Q: The target is a DUF3298 domain-containing protein from Acidobacteriota, possibly a single domain of it: MKLADLFKPSSKYLNKIAEYSLNDLKNRKDPETGENMGIAQDIWEEGAAPTADNYSNWNVTKKGLLITFPAYQVAAYAYGPQTVIVPYSALKDIVRPDGALRKSAK

The starting minibinder is: NFPPPGSILNPAQVKGMKRELDYLLAKKAAGTLSADEEEEVKYIRASLASYEKRDPAKFRALIKEVDN

The predicted pose of the binder on its target:
């Protein structure tokens, strides 16, 4: 199953997912201090650009669409892999009515 | 602890590794490269060499994108 299969034809699903993911990565807060984490200033934005290759690591989860960016894709190795959970509310208008995301979005 | 060289990399990872290699080599020239960073240089070089062996034309195109 490809990521595109979850969304309506001609939806701009990569643009929506990428916009959310990049914003999340660039605004990450340290839960202990409330300040932006160091990685937020060091994101390699091209690694989160809206291409199929950049979003090939995904999973449908109870909390949302989980995107995984392996090491070296969006930041230096010292930061490790990064994950973003795109909430289904952000995808509601573009998911296929009979697709796997519809069941999880309830 | 680095994954084995020869792991399947996507194009963004290849470019990210090249970007990081350039940064680390600049640190080496400045005399500020740590021992852990020396190991990362070795890992990146091995990983990029493995990718280049599998797909030299794609590798060359990706490196050109980073250098521009």
């Amino acid at each position: 199953m490809k990521l595109a299969d979850l969304f309506k034809p001609s939806s701009k699903y990569l643009n929506k997912i990428a916009e959310y993911s990049l914003n999340d990565l660039k605004n990450r807060k340290d839960p202990e201090t409330g300040e932006n984490m160091g990685i937020a200033q060091d994101i390699w934005e091209e690694g989160a650009a809206p291409t199929a290759d950049n979003y090939s690591n995904w999973n449908v989860t109870k909390k949302g669409l989980l995107i995984t960016f392996p090491a070296y894709q969006v930041a230096a190795y010292a930061y490790g892999p990064q994950t973003v959970i795109v909430p289904y509310s952000a995808l509601k208008d573009i998911v296929r009515p009979d697709g796997a995301l519809r069941k999880s979005a309830k | 602890n680095f994954p084995p060289p020869g792991s399947i990399l996507n194009p963004a990872q290849v470019k990210g590794m090249k970007r990081e290699l350039d940064y680390l080599l600049a640190k080496k020239a400045a005399g500020t490269l740590s021992a852990d960073e020396e190991e990362e240089v070795k890992y990146i070089r091995a990983s990029l060499a493995s990718y280049e062996k599998r797909d030299p034309a794609k590798f060359r195109a990706l490196i050109k994108e980073v250098d521009n």

A: Every structure and binding effect here is computed by prediction, not measured.

Q: Is changing the binder by R19H and I44V bad news for binding?

A: No, the prediction is neither good nor bad. H19, in the first helix, still lies against the target's W44, and V44, in the second, against its Y72. The smaller side chains seem adequate, and the parent stays.

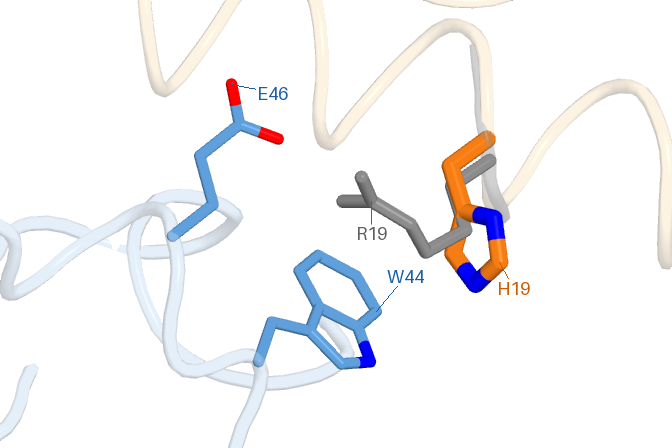
R19H beside target W44 and E46, with the old side chain gray, the new one orange and target residues blue. Throughout, dashed lines are the polar contacts of just the one model drawn; the text counts only contacts that most of the models share.

Q: Would P11V with A12L count as affinity maturation?

A: No, predicted affinity erodes. In the first helix, L12 adds the target's E46 and G47 to alanine's contact with Q73, but V11 loses proline's contact with target D53. Either change could be responsible.

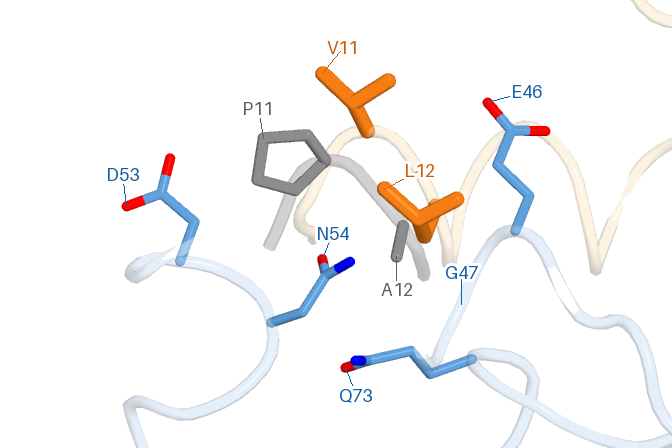
P11V and A12L with target E46, G47, D53, N54 and Q73.

Q: Would E40L make the binder worse or better?

A: Worse, as modelled. E40, in the second helix, hydrogen-bonds to the target's Y72, whereas leucine rests on target Y77. Binder E20 picks up hydrogen bonds to both tyrosines, apparently without making up for the loss.

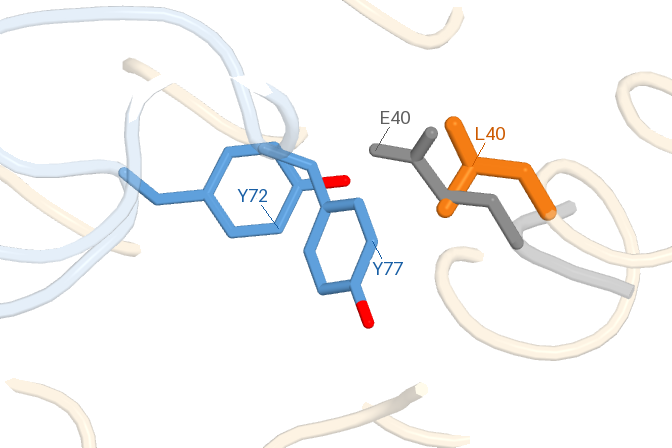
E40L with target Y72 and Y77.

Q: Is N1D with E40R bad news?

A: Yes, very bad: the prediction no longer places the binder reliably. In the parent, N1's backbone bonds to the target's Y77 and E40 to its Y72. Reversing the charge at 40 may disrupt that area, but N1D could also contribute.

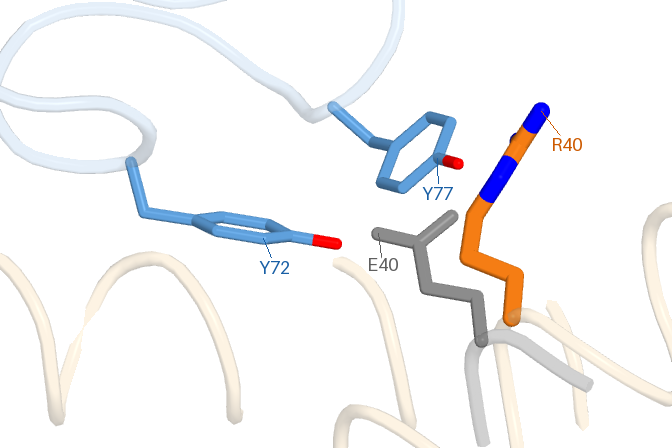
E40R with target Y72 and Y77.

Q: Does R19V with E40V mature affinity?

A: No, predicted affinity falls steeply, and the binding mode becomes uncertain. Valine cannot make E40's hydrogen bond to target Y72, and may be too short to replace R19 against target W44.

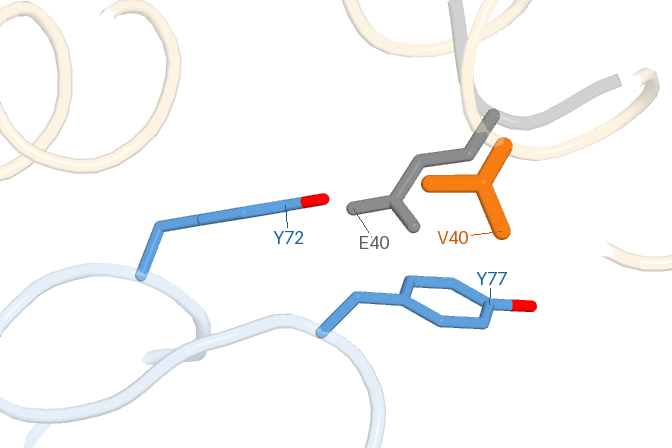
E40V with target Y72 and Y77.

Q: Would Q13R make it worse or better?

A: Neither, by prediction. Like glutamine, arginine at this first-helix position lies against the target's P70 and Q73 and bonds to the backbone of A71, probably because both are long hydrogen-bond donors. Binder N10 switches from target Q73 to D53 and N54. The parent stays.

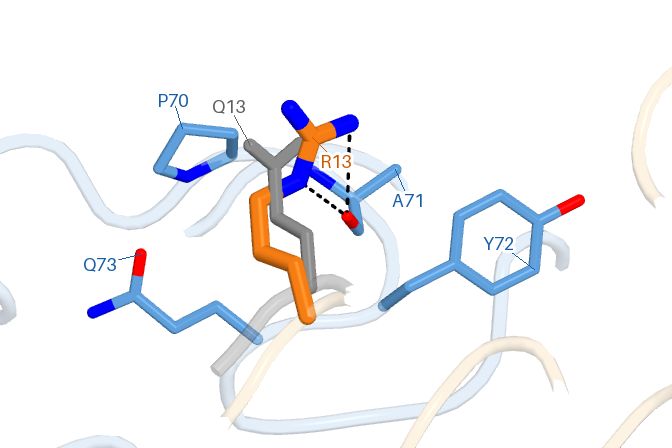
Q13R with target P70, A71, Y72 and Q73.

Q: Is A12V bad news?

A: No, predicted binding is about level, so it is not kept. Valine touches the target's E46 instead of Q73. Binder N10 gains a bond to target N54 and E40 meets target Y77, but R19 leaves target W44, so the shifts may cancel.

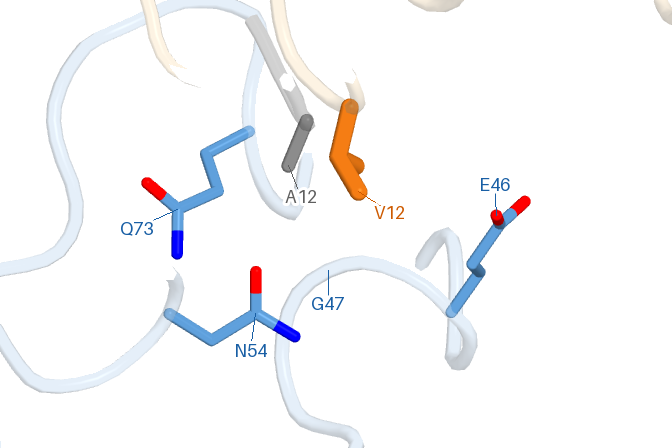
A12V with target E46, G47, N54 and Q73.

Q: Would F2H with E65K mature affinity?

A: No, it erodes in the model. F2, in the opening loop, rests on the target's Y77, which histidine only grazes. K65, in the third helix, removes a like charge near target E46 but finds no stable partner. The lost aromatic packing may dominate, though neither change is isolated.

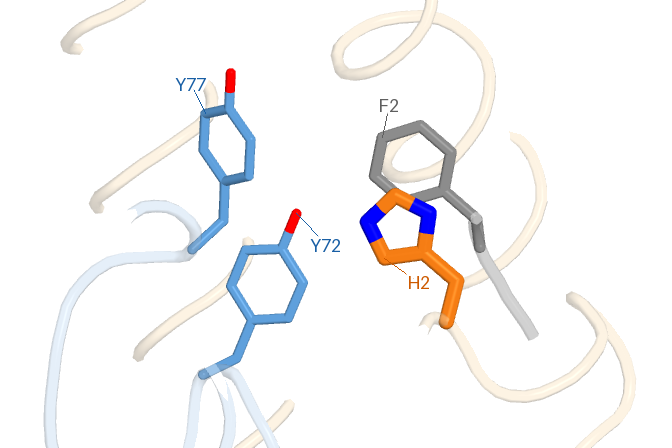
F2H with target Y72 and Y77, the old binder superposed on the new pose.

Q: Would P3L with A12M make it worse or better?

A: Better, the prediction says, and this becomes the parent. M12 spans the target's E46, G47 and Q73, where alanine reached only Q73. L3 brushes target A71, while proline had no lasting contact, and binder Q13 now meets target Y72. The credit belongs to the pair.

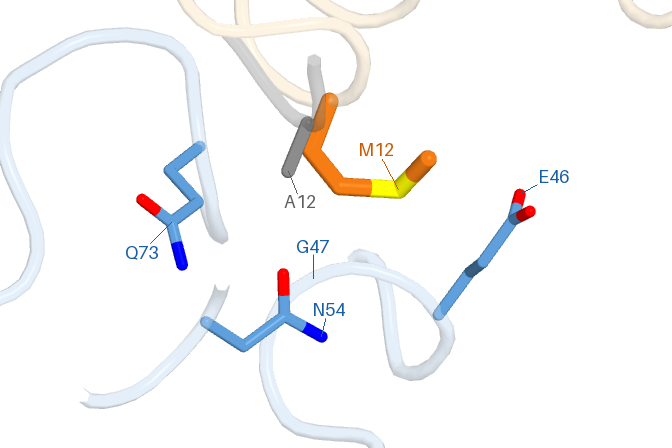
A12M with target E46, G47, N54 and Q73.

Q: Is Y43F bad news?

A: No, it is predicted to be good news and carries forward. In the new parent, this second-helix ring only skims the target's Y72, and it still does without its hydroxyl. Binder L3 now settles against Y72, so the benefit may be indirect.

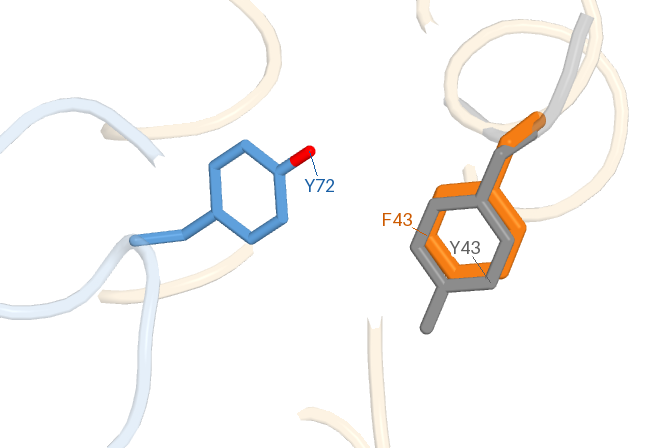
Y43F with target Y72.

Q: Does M12L mature affinity?

A: No, predicted affinity drops sharply. Both side chains lie against the target's E46 and G47, so the contacts don't explain it. Perhaps flexible, unbranched methionine fits this surface better.

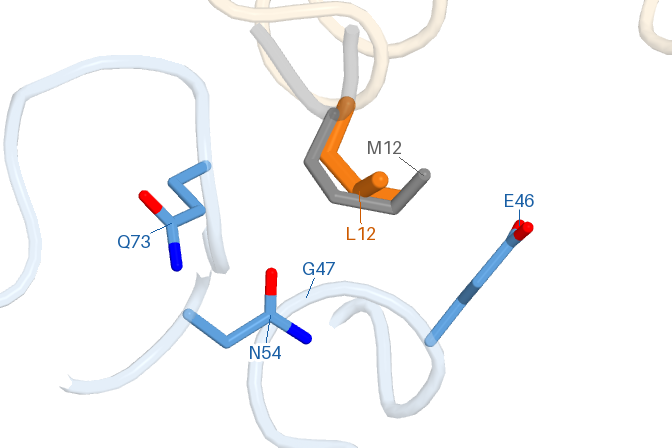
M12L with target E46, G47, N54 and Q73.

Q: Would N1D with G16A make it worse or better?

A: Far worse, with no dependable complex predicted. The parent's N1 only brushes target Y77. G16, in the first helix, sits near target W44 and Y72, where even a methyl might crowd them. However, N1D also figured in an earlier collapse, so the cause is unresolved.

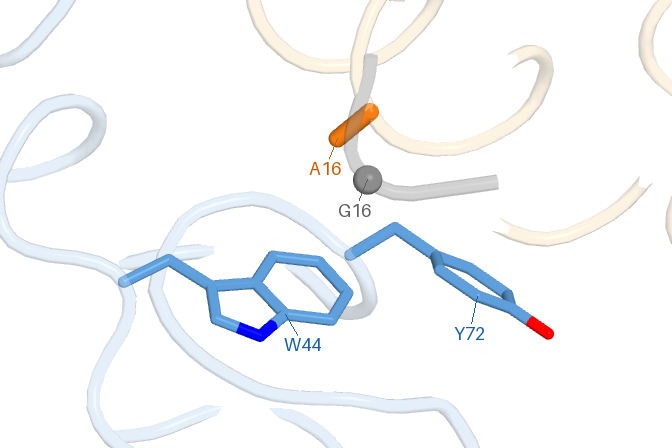
G16A with target W44 and Y72.

Q: Is Q13Y with K15N bad news?

A: Yes, predicted binding is far poorer and the binder's placement uncertain. Q13 nestles among the target's P70, Y72 and Q73 and bonds to A71's backbone, which a rigid ring may be unable to imitate. Neutral asparagine cannot keep K15's salt bridge to target E46.

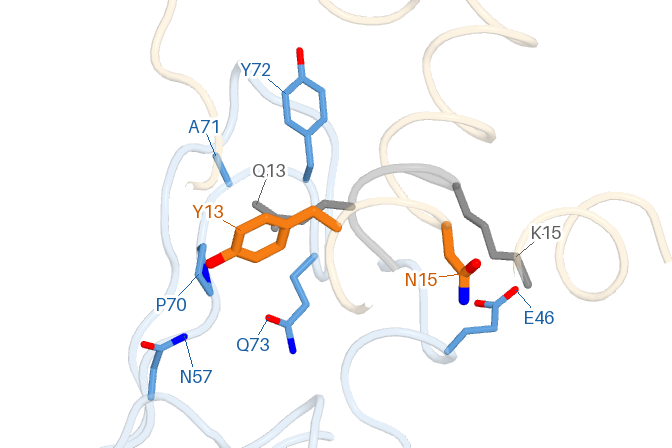
Q13Y and K15N with target E46, N57, P70, A71, Y72 and Q73.

Q: Would R19E with E20K mature affinity?

A: No, it erodes badly in the prediction, leaving no credible arrangement. In this parent, R19 lies on the target's W44 and forms a salt bridge with E46, which glutamate would probably repel. E20K also reverses a charge that sits against target Y72.

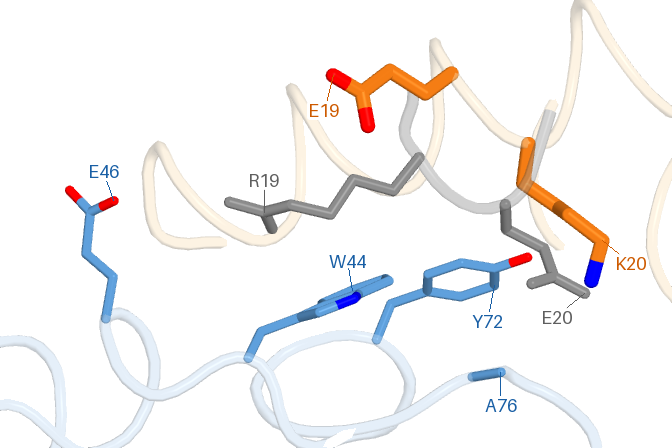
R19E and E20K with target W44, E46, Y72 and A76.

Q: Would L3P with M12A make it worse or better?

A: Much worse, as computed. Restoring the original residues takes position 3 off the target's Y72 and shrinks position 12's reach from target E46 and G47 to Q73. Binder Q13 also leaves Y72, and E40 leaves target Y77. F43 moves onto Y72, evidently too little to compensate.

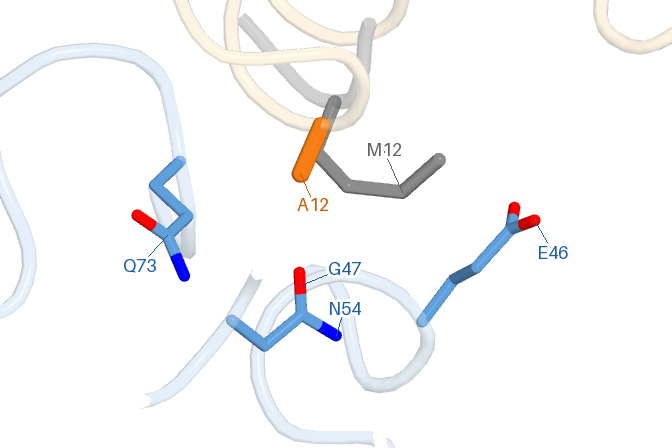
M12A with target E46, G47, N54 and Q73.

Q: Is L3E with M12Q bad news?

A: Yes, predicted binding weakens. E3 gives up leucine's packing on target Y72 and only grazes Y77. Q12 keeps methionine's contacts with target E46 and G47, but is more polar. Either site may miss its hydrophobic side chain.

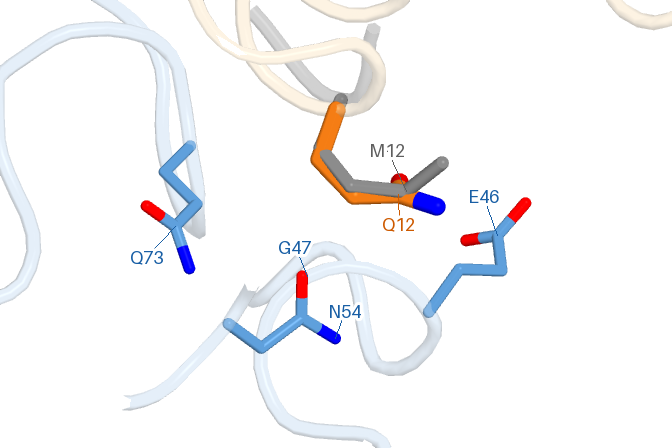
M12Q with target E46, G47, N54 and Q73.

Q: Does E39A with I44A mature affinity?

A: Yes, predicted affinity rises, and both changes are kept. Neither second-helix alanine holds the target, although I44 had rested on its Y72. Binder F2, however, gains a backbone hydrogen bond to target Y77 and packs against G80 and P81. Trimming the helix may let the opening loop settle closer.

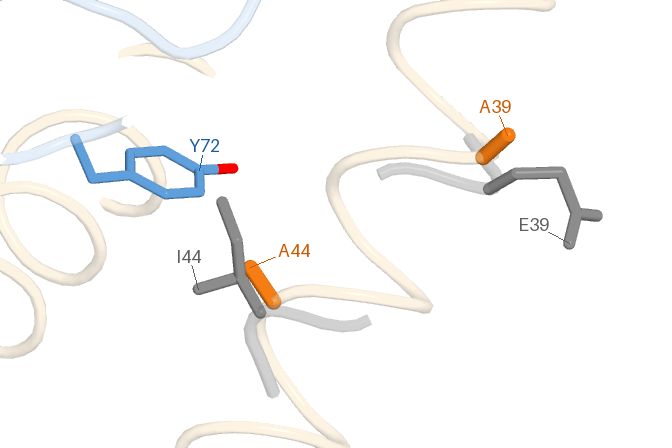
E39A and I44A with target Y72.

Q: Which design is best overall?

A: That last one, carrying P3L, A12M, E39A, Y43F and I44A. It has a confidently modelled interface and is predicted to bind far better than the start: NFLPPGSILNPMQVKGMKRELDYLLAKKAAGTLSADEEAEVKFARASLASYEKRDPAKFRALIKEVDN

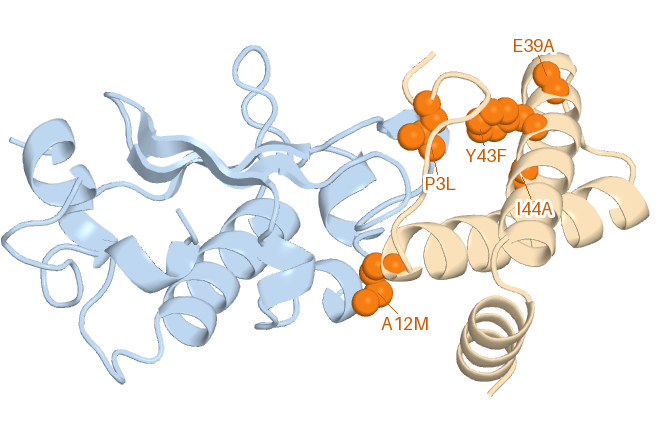
The final complex, target pale blue and binder pale orange, with side chains that differ from the start as orange spheres.

Q: What does this target want from a binder?

A: The predictions favor close packing around the target's Y72 and Y77. The binder supplies it through aromatic F2 and hydrophobic L3 in the loop, M17 and E20 in the first helix, and E40, which hydrogen-bonds to Y72. Position 13 suits a long donor, glutamine or arginine, for the backbone of target A71, while N10 bonds to target Q73.

Near the target's E46 and G47, they favor methionine at binder position 12 and a positive charge at 15, with arginine or possibly histidine at 19 against target W44. Behind these contacts, they prefer phenylalanine to tyrosine at 43 and, as a pair, alanines at 39 and 44.

The clearest changes to avoid are leucine in place of M12 or E40. Aspartate at 1, histidine at 2, polar residues at 3 and 12, alanine at 16, tyrosine at 13 with loss of K15, and charge reversals at 19, 20 or 40 are also disfavored, though only on the evidence of paired changes.